A protein surface that mixes greasy side chains with charged ones poses an awkward problem: a binder has to cover the nonpolar parts without stranding charges or backbone groups that were content in water. The site on ribosomal protein L18 from land plants (Embryophyta) was such a surface, with leucines, prolines and tyrosines lying among lysines and a glutamate. The binder was a 121-residue nanobody, numbered here sequentially along its chain.

Target sequence, possibly a single domain: MLRRSAEFAPVCFHSNHSPMTRVTKYLKPYVLKMFFSNKYVSAQVVHSPTSTTVIAASSQEKLLRGELPNTADVAAAAKIGQILAERLKLKEIPAVAFELERGERYHGKRKALVDSLRESGVKLI

Starting nanobody: QVQLQESGGGLVQAGGSLRLSCAASGTISELLIMGWYRQAPGKEREFVAAIFDNGNAYYADSVKGRFTISRDNAKNTVYLQMNSLKPEDTAVYYCAVLASEEDEDEYYEYWGQGTQVTVSS

At the outset, the nanobody's framework lay against the target helix carrying Val23, Tyr26 and Leu27. Its CDR2 loop met the target's Pro29, Tyr30 and Pro94, while CDR1 and CDR3 reached the target's last residue, Ile125. All structures and binding changes described here were computed, and none was measured at the bench.

## Step 1: p.Glu106Met

When p.Glu106Met was introduced, the predicted complex was about as tight as before. In CDR3, Glu106 had only grazed the target's Pro10, and methionine found no lasting partner. The pose shifted and the binder's Asn54 gained packing against the target's Pro94, without net benefit. The starting nanobody remained the best design so far.

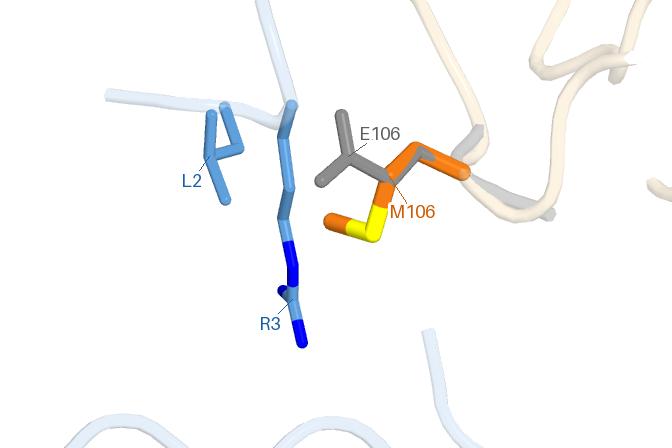
The p.Glu106Met site near target Leu2 and Arg3, with the old binder laid onto the new pose, the old side chain gray, the new one orange and target residues blue. In every panel, a dashed line is a polar contact in that particular model; the discussion ignores those that don't recur across predictions.

## Step 2: p.Phe52Met, p.Asp53Ile and p.Leu98Trp

What p.Phe52Met, p.Asp53Ile and p.Leu98Trp did together was reduce predicted binding, and they were dropped. Phe52 in CDR2 had rested on the target's Pro29, Tyr30 and Pro94, Asp53 had brushed its Lys123, and Leu98 in CDR3 had lain against its Lys28 and Ile125. The variant could not be placed reliably, so its contacts were unknown and no one substitution could be blamed.

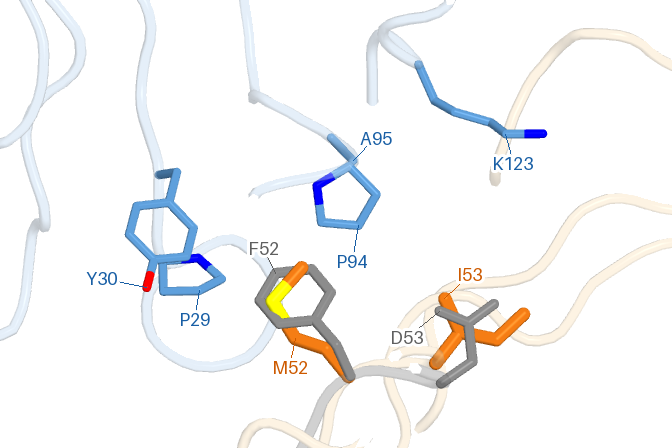
Close-up of p.Phe52Met and p.Asp53Ile with target Pro29, Tyr30, Pro94 and Lys123.

## Step 3: p.Asn54Asp

Applied to the best design so far, p.Asn54Asp disfavored binding in the prediction and was not kept. Asn54 in CDR2 had hydrogen-bonded to the backbone of the target's Glu92; with aspartate, no dependable pose emerged. Aspartate has nearly the same shape but cannot donate a side-chain hydrogen bond, and it would bring negative charge near a glutamate. Either could explain the loss.

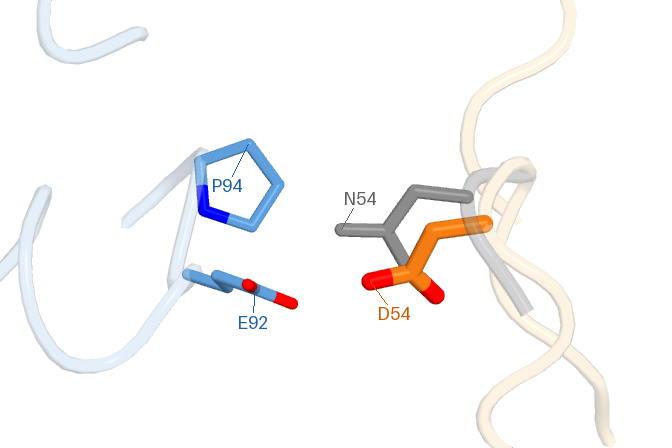
Close-up of p.Asn54Asp with target Glu92 and Pro94.

## Step 4: p.Tyr108Phe

With p.Tyr108Phe in place, the modelled complex was essentially no tighter or weaker, so tyrosine stayed. This CDR3 ring traded the target's Cys12 for its His14 as the pose moved. The hydroxyl apparently contributed little.

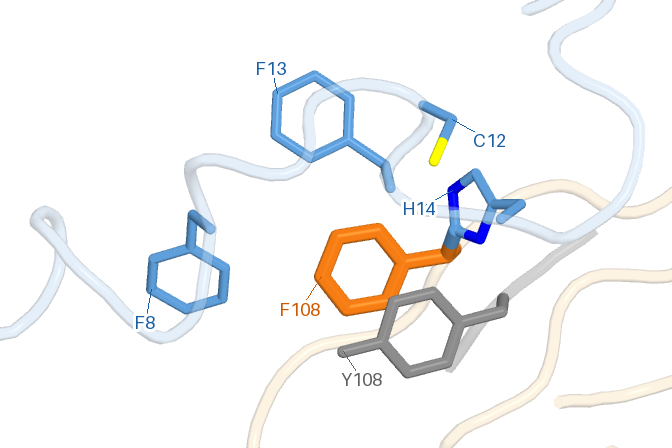
Close-up of p.Tyr108Phe with target Phe8, Cys12, Phe13 and His14.

## Step 5: p.Asn54Asp, p.Leu98Phe and p.Tyr108Arg

The effect of p.Asn54Asp, p.Leu98Phe and p.Tyr108Arg was to lower expected binding, and the set was discarded. The original residues had touched the target at Glu92, at Lys28 and Ile125, and at Cys12, respectively; the variant's placement was uncertain. Because Asp54 had already been unfavorable alone, this step said little about its companions.

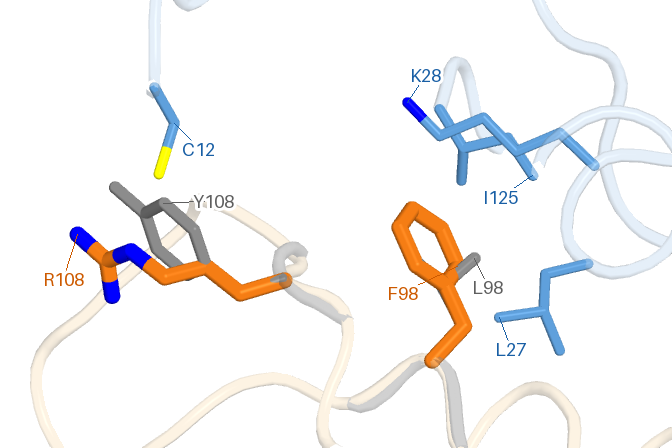
Close-up of p.Leu98Phe and p.Tyr108Arg, laid onto the earlier pose, with target Cys12, Leu27, Lys28 and Ile125.

## Step 6: p.Phe52Met, p.Tyr58Leu and p.Glu109Arg

Made together, p.Phe52Met, p.Tyr58Leu and p.Glu109Arg worked against predicted binding and were set aside. Tyr58 in CDR2 had hydrogen-bonded to the backbone of the target's Tyr26 and leaned on its Pro29, His47 and Pro49. Glu109 in CDR3 had hydrogen-bonded to the target's Thr24 and touched its Leu27. With two CDR2 rings removed and a charge reversed, the unresolved pose had several possible causes.

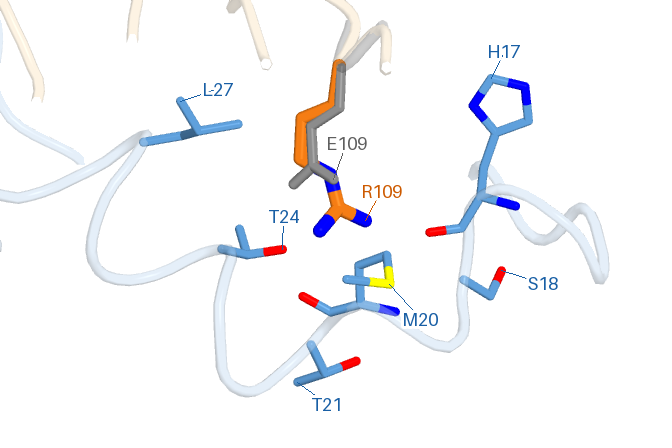
Close-up of p.Glu109Arg, laid onto the earlier pose, with target Met20, Thr21, Thr24 and Leu27.

## Step 7: p.Glu30Ile, p.Phe52Ile and p.Tyr58Phe

When p.Glu30Ile, p.Phe52Ile and p.Tyr58Phe were introduced, the computed complex was weaker, and none was retained. Glu30 in CDR1 had formed a salt bridge with the target's Lys123, which isoleucine cannot do. The binder also gave up the flat ring at 52 and the hydroxyl at 58. No trustworthy pose was available to separate these effects.

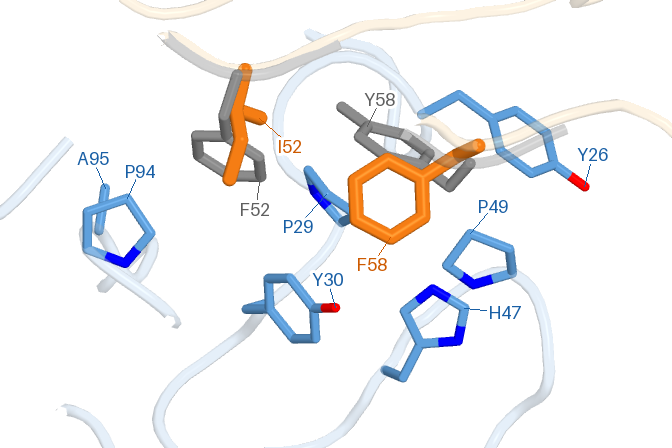
Close-up of p.Tyr58Phe and p.Phe52Ile with target Tyr26, Pro29, Tyr30 and Pro94.

## Step 8: p.Tyr107Ile

What p.Tyr107Ile did, basically, was weaken predicted binding, so it was dropped. Tyr107 in CDR3 had lain against the target's Ile125, whereas the variant had no well-defined position. Being nonpolar was seemingly not enough here; the reach or shape of tyrosine may have mattered.

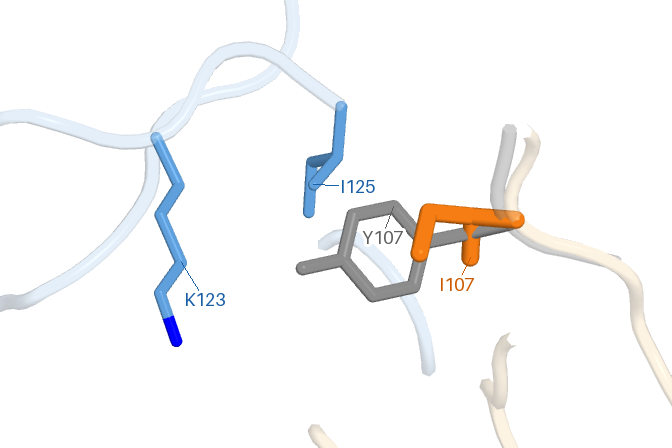
Close-up of p.Tyr107Ile, laid onto the earlier pose, with target Lys123 and Ile125.

## Step 9: p.Tyr58Leu

Applied alone to the best design so far, p.Tyr58Leu disfavored modelled binding and was not adopted. Leucine offers neither a ring for the target's Pro29 nor a side-chain donor for the backbone of its Tyr26. The variant could not be positioned with confidence, leaving open which loss mattered more.

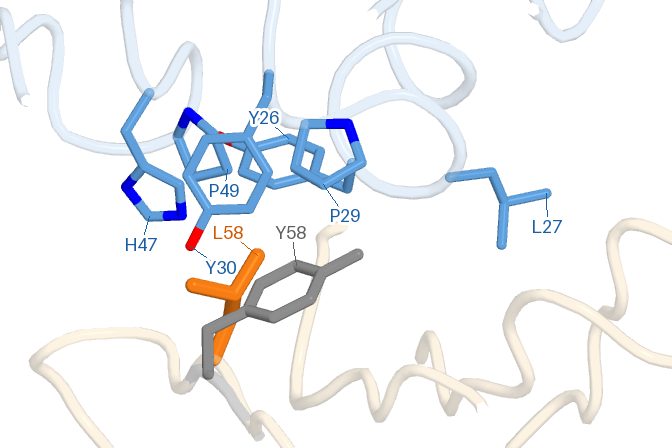
Close-up of p.Tyr58Leu, laid onto the earlier pose, with target Tyr26, Pro29, His47 and Pro49.

## Step 10: p.Tyr58Phe

When p.Tyr58Phe was introduced by itself, the predicted complex was weaker, and tyrosine was retained. Again no reliable pose was found, although only the hydroxyl had gone. This suggested that the hydrogen bond to the target's Tyr26 backbone mattered. The same chemical change had been harmless at binder position 108, where the tyrosine only packed.

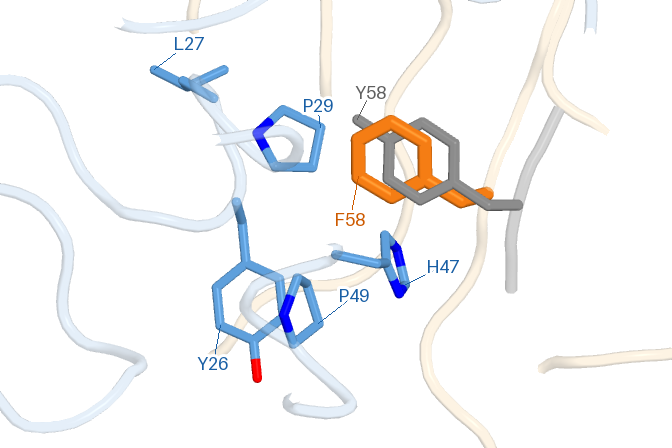
Close-up of p.Tyr58Phe with target Tyr26, Leu27, Pro29, His47 and Pro49.

## Step 11: p.Phe52Asn, p.Leu98Ala and p.Tyr107Trp

What p.Phe52Asn, p.Leu98Ala and p.Tyr107Trp did was reduce expected binding, and all were discarded. Asparagine put a polar group where a ring had covered the target's Pro29, Tyr30 and Pro94. The other two shrank one neighbor of the target's Ile125 and enlarged another. Disrupted packing was a plausible cause, but the pose was too uncertain to tell.

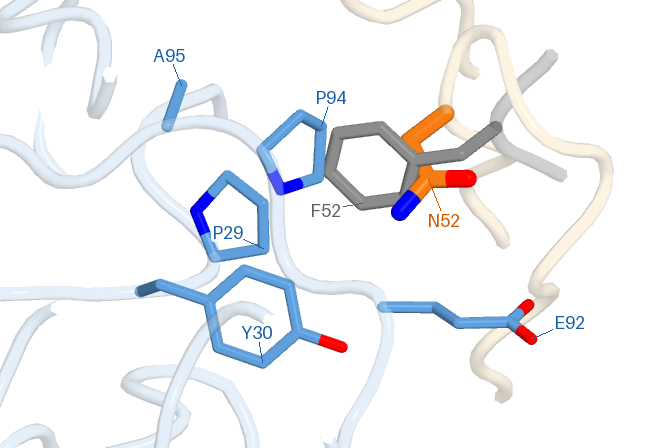
Close-up of p.Phe52Asn with target Pro29, Tyr30, Glu92 and Pro94.

## Step 12: p.Ile33Val, p.Tyr58Trp and p.Tyr110Ser

Applied to the best design so far, p.Ile33Val, p.Tyr58Trp and p.Tyr110Ser strongly favored predicted binding, and all three were carried forward. Val33 in CDR1 stayed on the target's Leu27, and position 110 in CDR3 had no persistent contact before or after. Trp58 kept the hydrogen bond to the target's Tyr26 backbone and the packing on its Pro29, while exchanging His47 and Pro49 for Leu27. Tryptophan, like tyrosine, combines a ring with a donor, which fitted the earlier results at 58, though its share of the gain was not isolated.

The pose also shifted. The binder's Glu30 gained packing on the target's Lys123, its Glu109 left the target's Leu27, and its Tyr37 lost packing on the target's Tyr26 and a hydrogen bond to the Leu27 backbone.

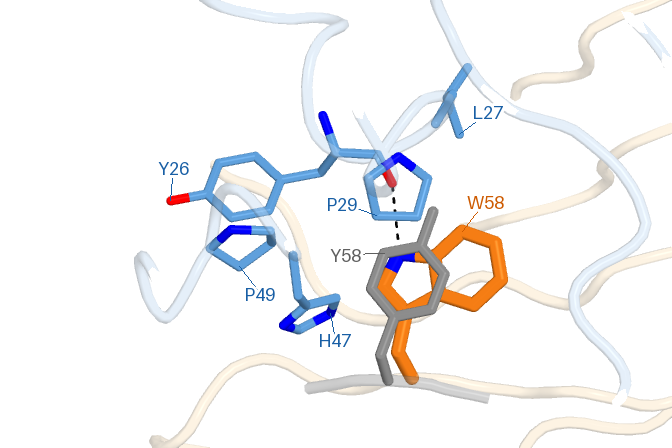
Close-up of p.Tyr58Trp with target Tyr26, Leu27, Pro29, His47 and Pro49.

## Step 13: p.Leu32Arg, p.Asp105Arg and p.Tyr107Met

When p.Leu32Arg, p.Asp105Arg and p.Tyr107Met were introduced, the modelled complex was much weaker, and the step 12 design stood. Leu32 in CDR1 had been touching the target's Lys123 and Ile125, Tyr107 had shared Ile125, and Asp105 in CDR3 had no regular partner. Arginine beside the target's lysine may have been repelled, but without a credible pose this remained a guess.

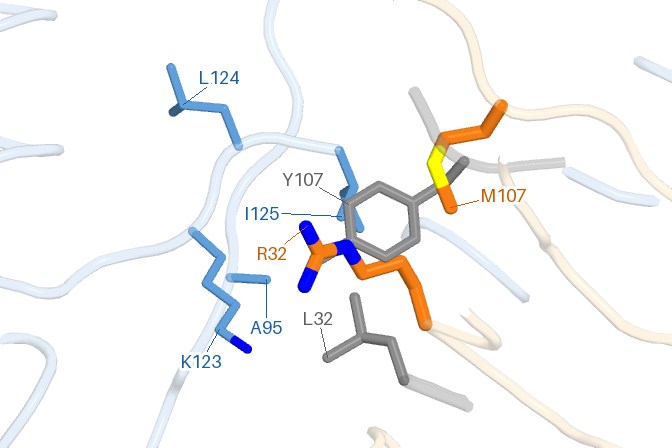
Close-up of p.Leu32Arg and p.Tyr107Met with target Lys123, Leu124 and Ile125.

## Step 14: p.Leu32Ile and p.Phe52Val

What p.Leu32Ile and p.Phe52Val did was sharply reduce predicted binding, so neither was kept. Ile32 held the target's Ile125 but lost its Lys123. Val52 gave up the target's Tyr30 and Pro94 and merely skimmed Ala95 and Lys123. As the pose moved, the binder's Tyr37 lost its hold on the target's Val23, and Glu30 its packing on Lys123. Valine was probably too small to replace the ring, although Ile32 may have contributed.

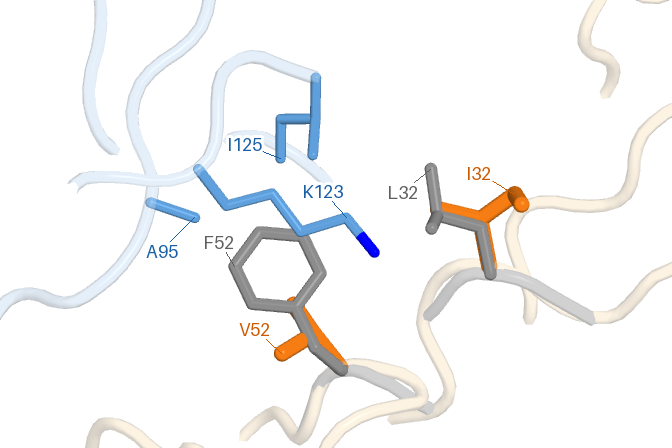
Close-up of p.Phe52Val and p.Leu32Ile, with the old binder laid onto the new pose, beside target Ala95, Lys123 and Ile125.

## Step 15: p.Asn54Gln and p.Tyr107Phe

Applied together, p.Asn54Gln and p.Tyr107Phe disfavored computed binding and were dropped. Phe107 still rested on the target's Ile125, but Gln54 lost the hydrogen bond to the target's Glu92 backbone and scarcely reached its Pro94. The longer amide seemed the likelier cause, consistent with step 3, though a role for the Tyr107 hydroxyl was not excluded.

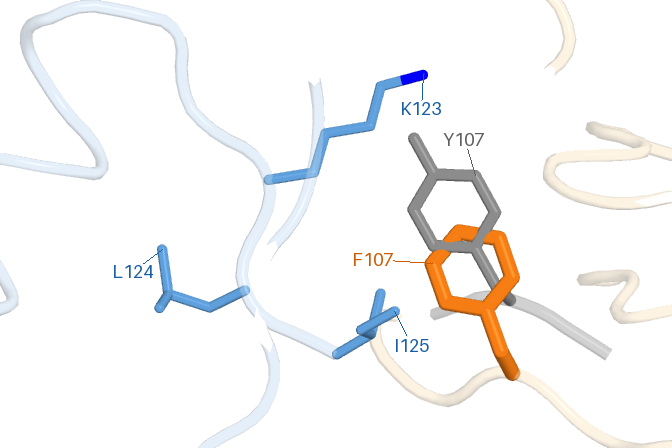
Close-up of p.Tyr107Phe with target Lys123, Leu124 and Ile125.

## Step 16: p.Asp105Glu and p.Glu109Phe

When p.Asp105Glu and p.Glu109Phe were introduced, the predicted complex was tighter, and this became the best design so far. Position 105 still had no stable contact. Phe109 surrendered the hydrogen bond to the target's Thr24 but packed across Met20, Thr24 and Leu27. Covering this largely nonpolar helix face with a ring probably outweighed the lost bond, although the substitutions were not tested separately.

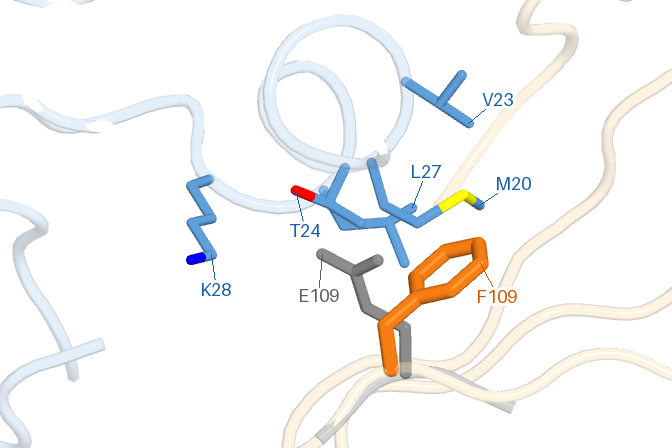
Close-up of p.Glu109Phe with target Met20, Val23, Thr24, Leu27 and Lys28.

## Step 17: p.Leu32Val

What p.Leu32Val did was boost predicted binding, and it was kept. In the preceding design Leu32 had rested on the target's Ile125; Val32 lay against its Lys123 instead, and the binder's Tyr107 gained contact with the target's Leu124. The shorter side chain may have let the end of the target chain settle more comfortably between CDR1 and CDR3.

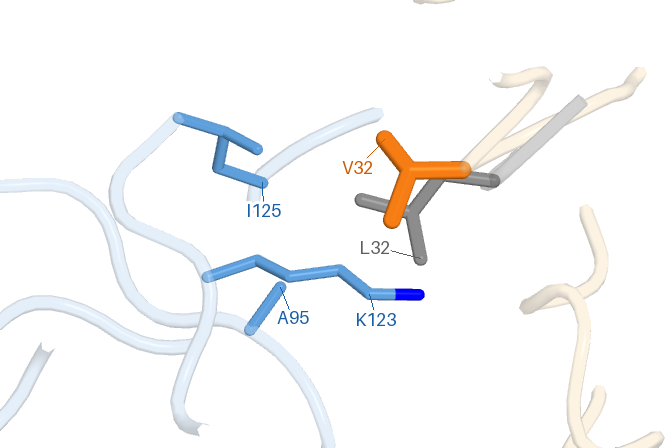
Close-up of p.Leu32Val with target Ala95, Lys123 and Ile125.

## The resulting design

The best design overall carried p.Leu32Val, p.Ile33Val, p.Tyr58Trp, p.Asp105Glu, p.Glu109Phe and p.Tyr110Ser. It was predicted to bind far better than the starting nanobody, with a confidently modelled interface.

Final nanobody: QVQLQESGGGLVQAGGSLRLSCAASGTISELVVMGWYRQAPGKEREFVAAIFDNGNAWYADSVKGRFTISRDNAKNTVYLQMNSLKPEDTAVYYCAVLASEEDEEEYYFSWGQGTQVTVSS

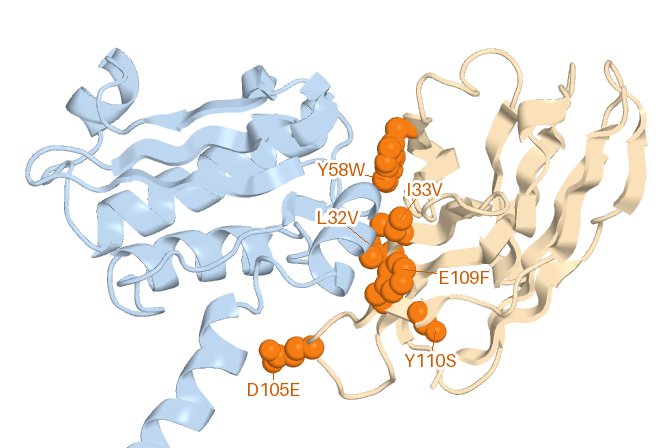
The whole final complex, with the target pale blue, the binder pale orange and side chains that differ from the start as orange spheres.

## What this target wants from a binder

The predictions favored nonpolar and aromatic cover over the target's Met20 to Pro29 stretch. Leu27 was its hub, met by the binder's Val33, Tyr37, Phe47, Trp58, Leu98 and Phe109, while Tyr37 and Trp111 covered the target's Val23. Binder position 58 appeared to need a ring with a hydrogen-bond donor for the target's Tyr26 backbone.

Around the target's Tyr30, Glu92 and Pro94, the predictions favored phenylalanine at binder position 52 and a short, neutral amide at 54, joined by Asn56 in bonding to the Glu92 backbone. At the target's tail, they favored a small nonpolar residue at 32, with Leu98 and Tyr107 against Ile125. The binder's acidic Glu30 and Asp53 formed salt bridges with the target's Lys123.

The clearest things to avoid, each unfavorable alone in the predictions, were leucine or phenylalanine at 58, aspartate at 54 and isoleucine at 107. Every variant replacing Phe52 or Leu98, or adding arginine, also fared worse, but always alongside other substitutions, so those warnings were less certain.